Designing a minibinder against thioredoxin

Loops present a binder with a mixed chemical problem: their oily groups need covering, while their polar groups need new partners wherever water is displaced. The chosen site on thioredoxin from Polysphondylium violaceum is largely loop, with a tryptophan, a proline and charged side chains close together. Nothing here has been tested in a laboratory, so all structures and effects on binding are computed predictions.

Target sequence: MSIVKIIERDSDFEPYIQNTQLVLAVFSATWCGPCKALEPIVEKIAQDYQGRVSVCKIDIDDCTQTTNKYSVRSVPTCLVFVNGQKSASLAGLTSRENIIRALGI

Starting binder, 92 residues: GMEEAIRLIEDHLAFLPEEFAERVKRKVREKGREVGAEDAGELRRQLVAVEVAEREGEEYRRKGVSLSEELENFIRYLKWRRRNVKIELARQ

Modelled complex:
Amino acid sequence: MSIVKIIERDSDFEPYIQNTQLVLAVFSATWCGPCKALEPIVEKIAQDYQGRVSVCKIDIDDCTQTTNKYSVRSVPTCLVFVNGQKSASLAGLTSRENIIRALGI
Amino acid sequence: GMEEAIRLIEDHLAFLPEEFAERVKRKVREKGREVGAEDAGELRRQLVAVEVAEREGEEYRRKGVSLSEELENFIRYLKWRRRNVKIELARQ
């Protein structure tokens, strides 16, 4: 069972990012090939840093208000939140190392 | 240059035939030079790249060479991107 939290609707996102200290939020779409390529990378990070990083996935078609609020204009896009505030943005398919650097860990 | 704008569509092009992907990238670079977008702001470079890629994708679909899910997904991505880039440009 995946430990990556699926954000099902816009109203679930803000409580999620404010409930933990460090969040990796992955914006994706079901029709996005590169998003599928990113999944194993993100899943491994979630497993390796369980308890230190909370990881969620946001579908841009289900969470249009959140996608617009944070100016997500490409998929996949990884956003990092520290204490509820956006601290980093990585647009496009990216590496584990880039994500870890953005997380500050 | 146009390379960062190309990077944001290149991951999606990897799912399409190599000849088409190379044609798209070439056309984006050509259009960027033609309209002087290489020295423009990032949003304008992204718009050029997305508009050129969308036109190439729709032409490829019209030719009937491939009616694949990958091509439809690519065109869907570009339409979504173009809309968002245009909205942001209008805010400037």
């Amino acid at each position: 069972m995946s430990i990556v939290k699926i954000i099902e609707r816009d109203s679930d996102f803000e409580p999620y990012i404010q409930n933990t200290q460090l969040v990796l939020a992955v914006f994706s779409a079901t029709w996005c090939g590169p998003c599928k390529a990113l999944e194993p990378i993100v899943e491994k990070i979630a497993q390796d840093y369980q308890g230190r990083v909370s990881v969620c996935k946001i579908d841009i078609d289900d969470c249009t208000q959140t996608t617009n609020k944070y100016s997500v204009r490409s998929v996949p896009t990884c956003l990092v939140f520290v204490n509820g505030q956006k601290s980093a943005s990585l647009a496009g398919l990216t590496s584990r190392e880039n994500i870890i650097r953005a997380l500050g860990i | 240059g146009m390379e960062e704008a190309i990077r944001l569509i290149e991951d999606h092009l990897a799912f399409l035939p190599e000849e088409f992907a190379e044609r798209v990238k070439r056309k984006v670079r050509e259009k960027g030079r033609e309209v002087g977008a290489e020295d423009a702001g990032e949003l304008r470079r992204q718009l050029v790249a997305v508009e050129v890629a969308e036109r190439e994708g729709e032409e490829y679909r019209r030719k009937g060479v491939s009616l694949s899910e990958e091509l439809e997904n690519f065109i869907r991505y570009l339409k979504w991107r173009r809309r968002n880039v245009k909205i942001e440009l209008a805010r400037q």

The starting design meets the target with its first and fourth helices. Each variant makes one substitution in the binder and is compared with the current lead, the best design up to that point.

1. Q: What does phenylalanine in place of Leu8, in the first helix, do? A: The variant ranks worse. Leucine rests against target Ala91, whereas the ring finds no lasting partner. Binder Tyr77 and Arg81 also lose touch with target Ser74, although binder Asn84 gains a hydrogen bond to target Arg73. The ring may fit poorly here.

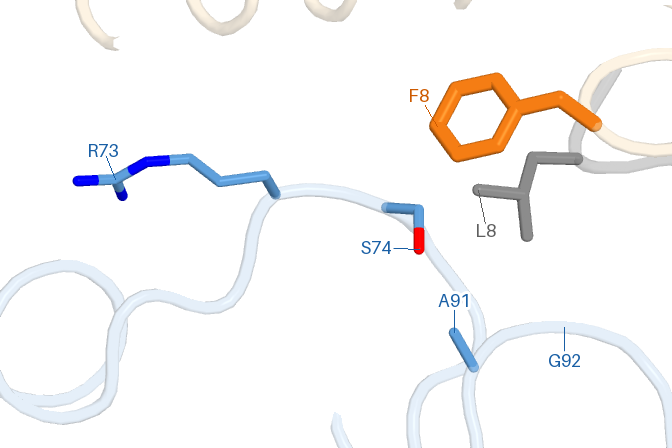
Phenylalanine in place of Leu8 near target Ser74, Ala91 and Gly92, with the old side chain gray, the new one orange and target residues blue. Dashes in these pictures mark polar contacts in a single prediction; the text follows the consensus of the predictions, so the two can differ.

2. Q: How does lysine in place of Val65, in a binder loop, fare? A: Predicted binding is improved, and this variant becomes the current lead. Neither side chain makes lasting contact with the target, so the contacts do not explain the gain.

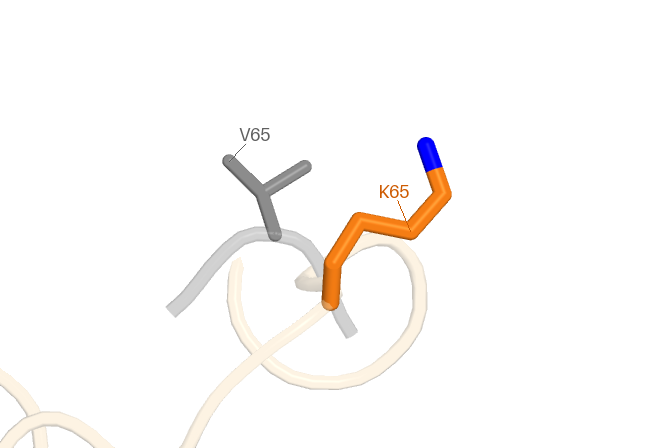
Lysine in place of Val65, with no target residue near enough to draw.

3. Q: With Lys65 present, what comes of phenylalanine in place of Leu8? A: Predicted affinity is much lower. The contact with target Ala91 again disappears, and neighboring binder Arg7 loses its hydrogen bond to that residue's backbone. Binder Tyr77 and Arg81 leave target Ser74, suggesting that the disturbance reaches the fourth helix.

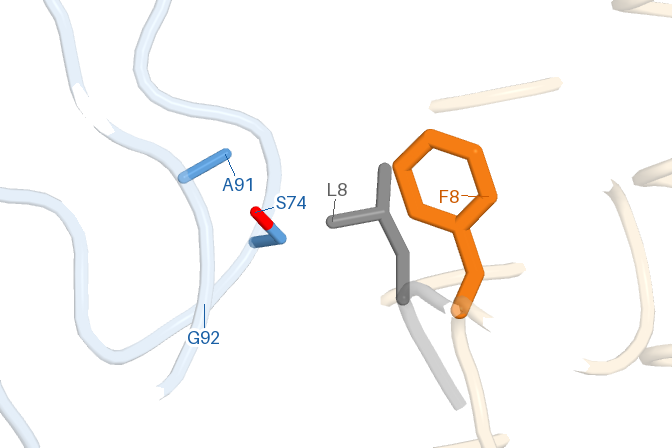
Phenylalanine in place of Leu8, with target Ser74, Ala91 and Gly92.

4. Q: What happens with arginine in place of Phe15, in the first helix? A: It ranks worse. Both side chains lie against target Gly33 and Pro34, but a flat nonpolar ring probably covers them better than a flexible charged chain. The bond from binder Arg7 to target Ala91 is also lost.

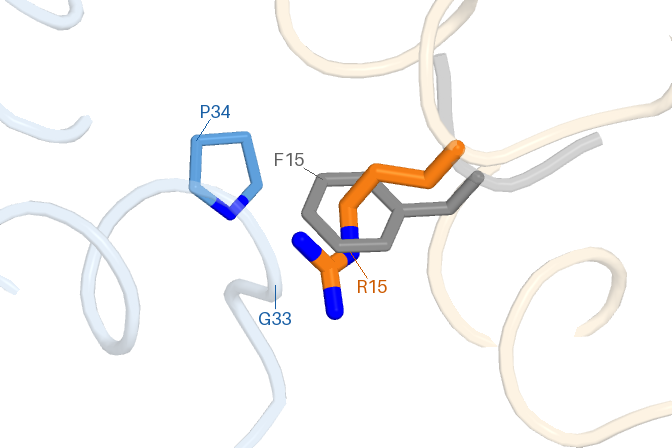
Arginine in place of Phe15, with target Gly33 and Pro34.

5. Q: What is the effect of glutamine in place of Arg76, in the fourth helix? A: Predicted binding is greatly reduced. Glutamine still touches target Trp31 but, being neutral, cannot keep arginine's salt bridge to target Asp61, the likely main cost. Hydrogen bonds from binder Arg7 and Asn73 to the target backbone go too.

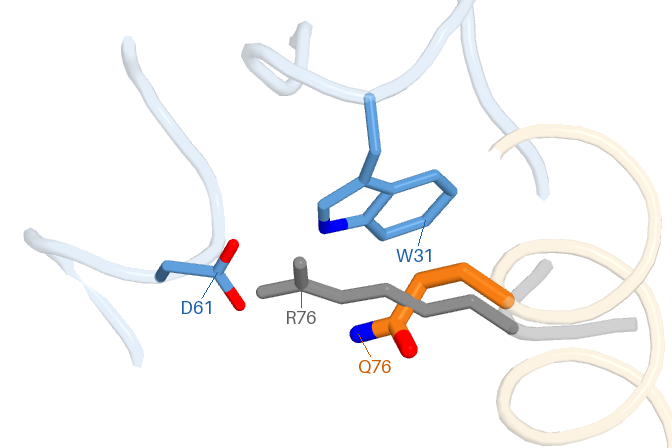
Glutamine in place of Arg76, with target Trp31 and Asp61.

6. Q: How does phenylalanine in place of Tyr77, in the fourth helix, compare? A: The variant ranks far worse. Without its hydroxyl, the ring still meets target Trp31 and Val75 but no longer Ser74. Binder Arg7 and Asn73 lose their bonds to the target backbone as well. Tyrosine's polar tip may help seat the helix.

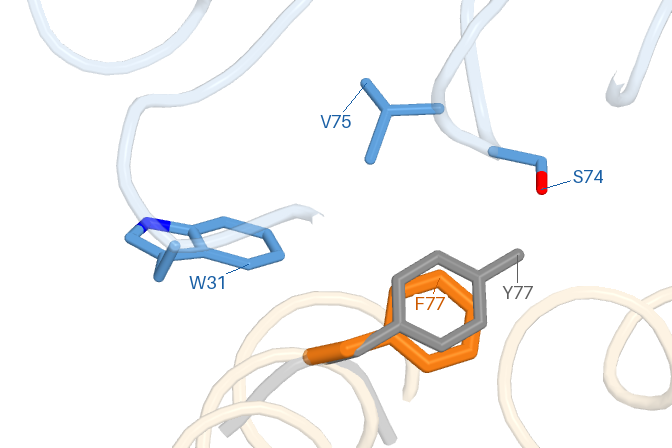
Phenylalanine in place of Tyr77, with target Trp31, Ser74 and Val75.

7. Q: What follows from tryptophan in place of Asn73, in the fourth helix? A: Predicted affinity is lower. Asparagine touches target Trp31 and hydrogen-bonds to its backbone. Tryptophan spreads further, onto target Gly33 and Lys36, but gives up that bond, and first-helix contacts with target Ala91 and Leu93 are lost. The wider coverage apparently fails to compensate.

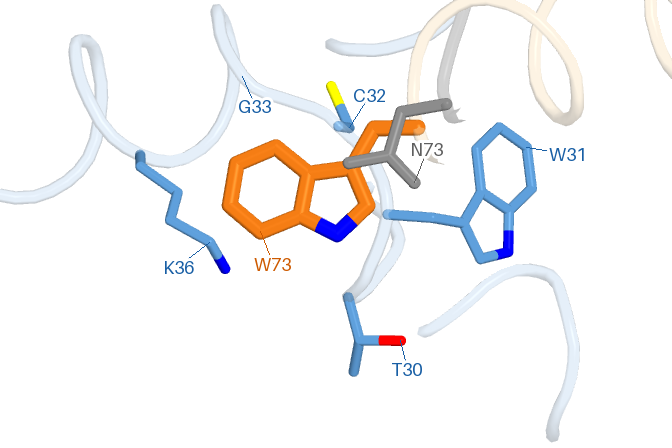
Tryptophan in place of Asn73, with target Trp31, Gly33 and Lys36.

8. Q: What does alanine in place of Leu67, in a binder loop, do? A: It ranks better and joins Lys65 in the current lead. The position has no persistent target partner before or after. An indirect effect on the binder's shape is possible, but the contacts offer no explanation.

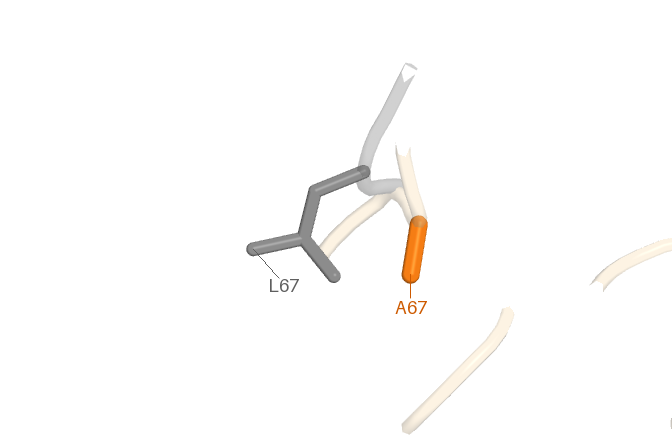
Alanine in place of Leu67, with no target residue within drawing range.

9. Q: With Lys65 and Ala67 present, how does phenylalanine in place of Leu8 fare? A: Predicted binding is sharply reduced. The ring now touches target Ser74 instead of Ala91, while binder Arg7 and Asn73 lose their bonds to the target backbone. In each background phenylalanine gives up the Ala91 contact, so leucine's shape seems the better match.

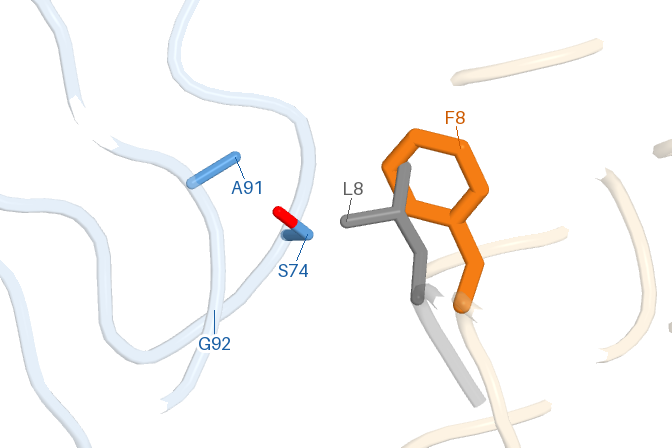
Phenylalanine in place of Leu8, beside target Ser74, Ala91 and Gly92.

10. Q: What comes of aspartate in place of Glu88, in the fourth helix? A: Predicted binding is essentially unchanged, and Glu88 stays. Both acids touch target Arg73, and aspartate forms a salt bridge that glutamate lacks in the current lead. Water may compete for this charge pair, leaving little net benefit.

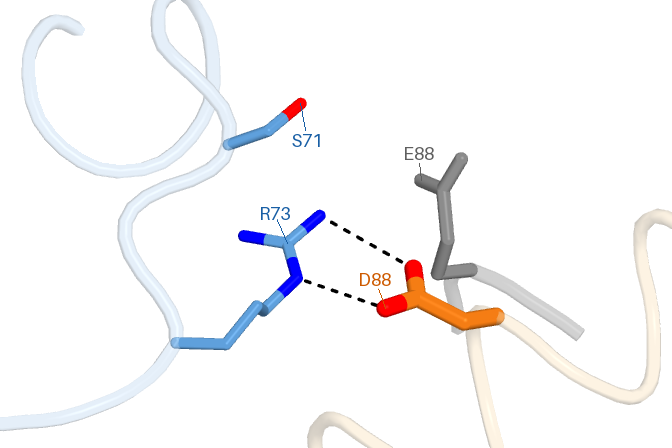
Aspartate in place of Glu88, with target Ser71 and Arg73.

11. Q: What happens with glutamine in place of Asn84, in the fourth helix? A: Predicted affinity is much higher, making this the current lead. Asparagine only leans on target Arg73. Glutamine keeps that contact and hydrogen-bonds to target Asn68 and the backbone of Val72, probably because its extra methylene brings the amide within reach. Binder Gln46 and Glu88 gain hydrogen bonds to target Arg73 and Ser71 respectively, and binder Trp80 now meets target Val72, though binder Arg81 slips off target Ser74.

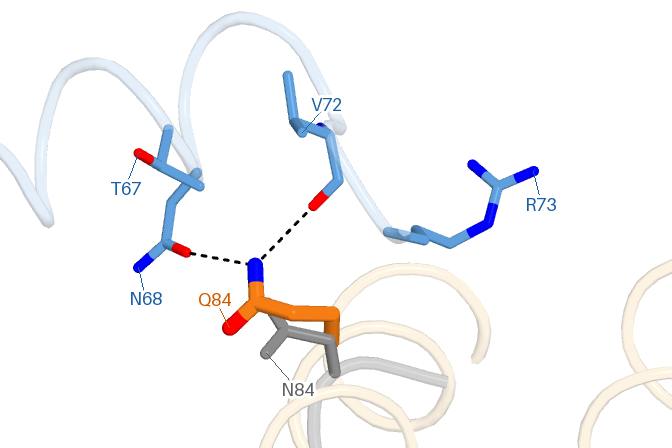
Glutamine in place of Asn84, with target Asn68, Val72 and Arg73.

12. Q: What is the effect of tryptophan in place of Glu88? A: The variant ranks worse. The ring lies against target Ser71 and Arg73 but drops glutamate's hydrogen bond to Ser71. Binder Arg91 also loses the bonds it makes in the current lead to target Ser71 and the Asn68 backbone. Bulk seems to disrupt this polar network.

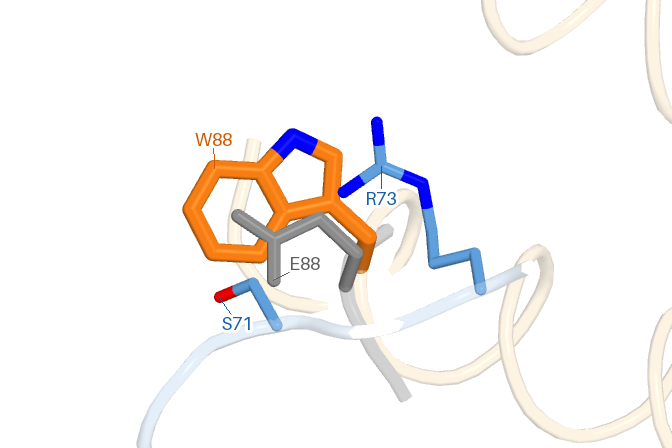
Tryptophan in place of Glu88, with target Ser71 and Arg73.

13. Q: How does glutamate in place of Gln84 compare? A: Predicted binding is greatly reduced. Contact with target Arg73 survives, but the hydrogen bonds to target Asn68 and Val72 vanish, along with bonds from binder Gln46, Glu88 and Arg91. Glutamate matches glutamine's length but cannot donate a hydrogen bond, which suggests that the amide matters as well as the reach.

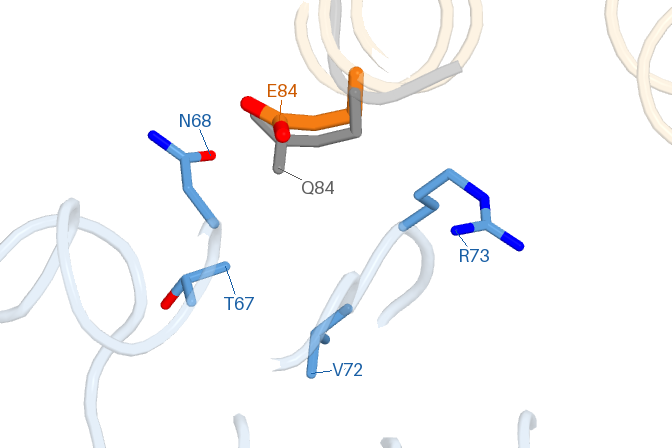
Glutamate in place of Gln84, with target Asn68, Val72 and Arg73.

14. Q: What does tyrosine in place of Gln84 do? A: It ranks far worse. Tyrosine touches target Arg73 but bonds to neither Asn68 nor Val72, and binder Arg7 and Leu8 let go of target Ala91. A rigid ring probably cannot put its polar group where glutamine's amide sits.

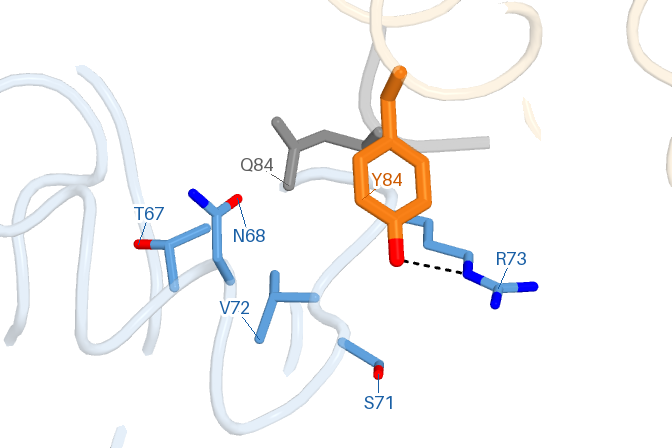
Tyrosine in place of Gln84, with target Asn68, Ser71, Val72 and Arg73.

15. Q: What follows from aspartate in place of Trp80, in the fourth helix? A: Predicted affinity is far lower. Tryptophan covers target Ile60 and the stretch from Val72 to Val75. The variant cannot be placed reliably on the target, so its contacts are unknown. A small charged group would plausibly leave this partly nonpolar patch unfilled.

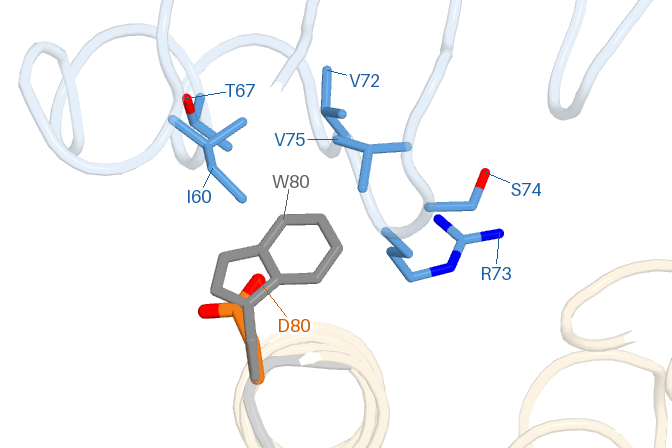
Aspartate in place of Trp80, overlaid on the earlier design's pose, with target Ile60 and Val72 to Val75.

16. Q: How does tyrosine in place of Arg91, at the far end of the fourth helix, fare? A: Predicted binding is reduced. Arginine hydrogen-bonds to target Ser71 and the backbone of Asn68, while tyrosine makes no lasting contact. Binder Gln46 also releases target Arg73. A long, flexible donor appears to suit this spot.

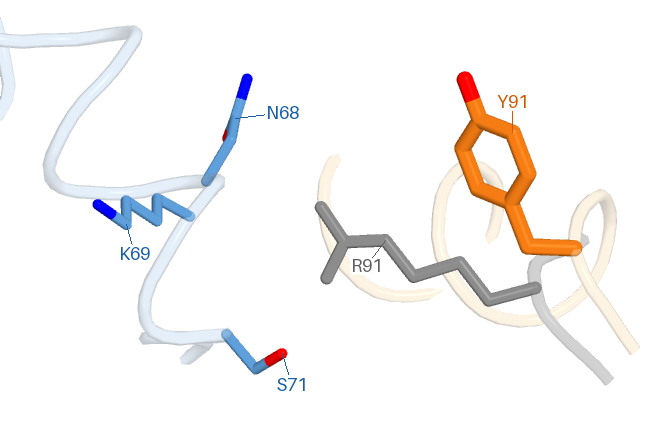
Tyrosine in place of Arg91, with target Asn68, Lys69 and Ser71.

17. Q: What happens with tyrosine in place of Phe15? A: The variant ranks about the same, so Phe15 remains. The ring still covers target Gly33 and Pro34, and the variant adds a hydrogen bond to the Gly33 backbone. That bond may merely replace one with water.

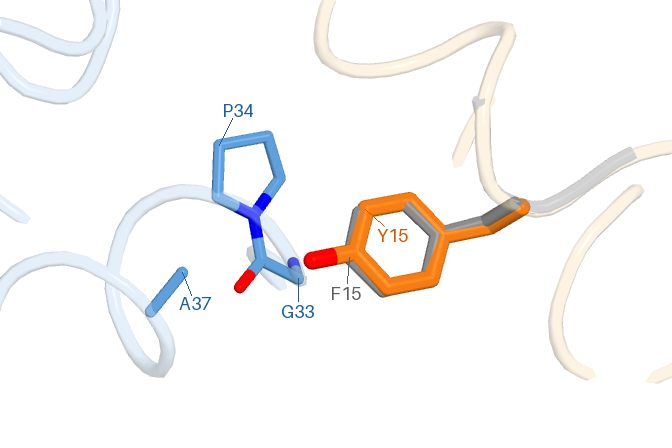
Tyrosine in place of Phe15, with target Gly33, Pro34 and Ala37.

18. Q: What comes of lysine in place of Arg81, in the fourth helix? A: Predicted affinity holds roughly level, and Arg81 is kept. Lysine preserves the hydrogen bond to the backbone of target Arg73 and adds one to Ser74, while binder Gln46 loses its bond to target Arg73. These changes may cancel.

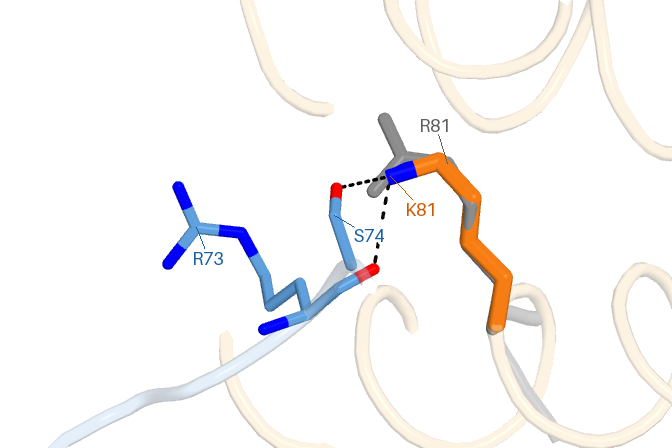
Lysine in place of Arg81, with target Arg73 and Ser74.

19. Q: What is the effect of glutamine in place of Tyr77? A: It ranks worse. Glutamine keeps contact with target Trp31 but not Ser74 or Val75, and the salt bridge from binder Arg76 to target Asp61 breaks. Like phenylalanine, it misses Ser74, suggesting that ring and hydroxyl together give tyrosine its span.

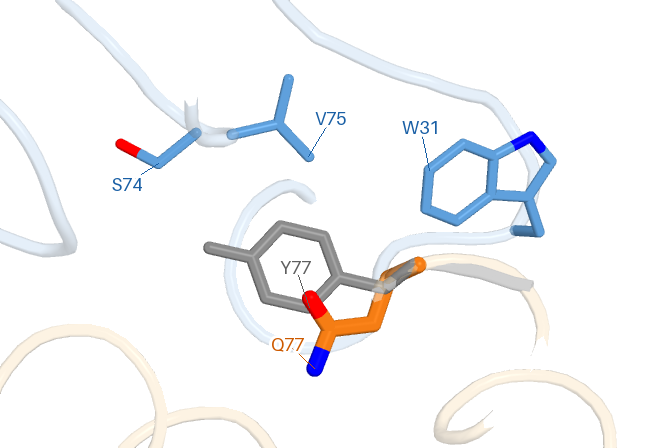
Glutamine in place of Tyr77, with target Trp31, Ser74 and Val75.

The best design overall is variant 11, which carries Lys65, Ala67 and Gln84. It ranks far better than the start, and its interface is predicted with confidence.

Final binder: GMEEAIRLIEDHLAFLPEEFAERVKRKVREKGREVGAEDAGELRRQLVAVEVAEREGEEYRRKGKSASEELENFIRYLKWRRRQVKIELARQ

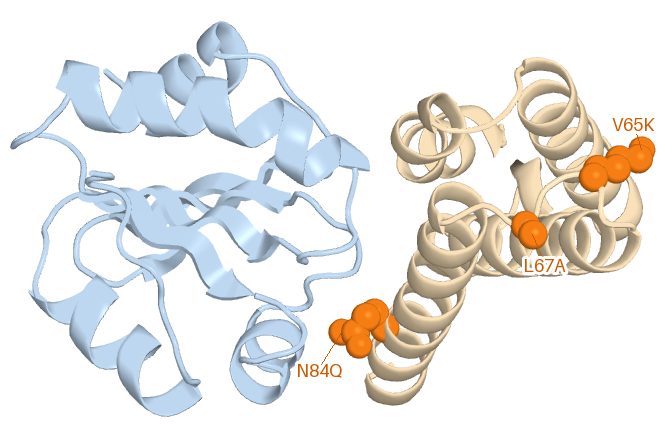
The whole final complex, with the target pale blue, the binder pale orange and side chains that differ from the start as orange spheres.

What this target wants from a binder

The predictions favor a fourth helix that combines aromatic cover with well-placed polar groups. Binder Trp80 supplies a broad ring over target Ile60 and Val72 to Val75, and binder Tyr77 spans target Trp31, Ser74 and Val75. Beside them, binder Arg76 offers a positive charge to target Asp61, and binder Asn73 a small amide to the backbone of target Trp31.

Further along, the predictions favor glutamine at binder position 84, with the reach and neutral amide to engage target Asn68 and Val72. They prefer an acid at binder position 88, by target Ser71 and Arg73, and arginine at 91. Arginine and lysine serve about equally at binder position 81.

In the first helix, the preferred residues are leucine at position 8, against target Ala91, and phenylalanine or tyrosine at 15, over target Gly33 and Pro34. Binder Lys65 and Ala67 are also favored, for reasons the contacts leave open.

The predictions argue against large rings at binder positions 8, 73, 84, 88 and 91, acids at 80 and 84, arginine at 15, loss of the charge at 76, and trimming of Tyr77. An added contact alone does not ensure better predicted binding, so each substitution is best judged by what the whole interface keeps.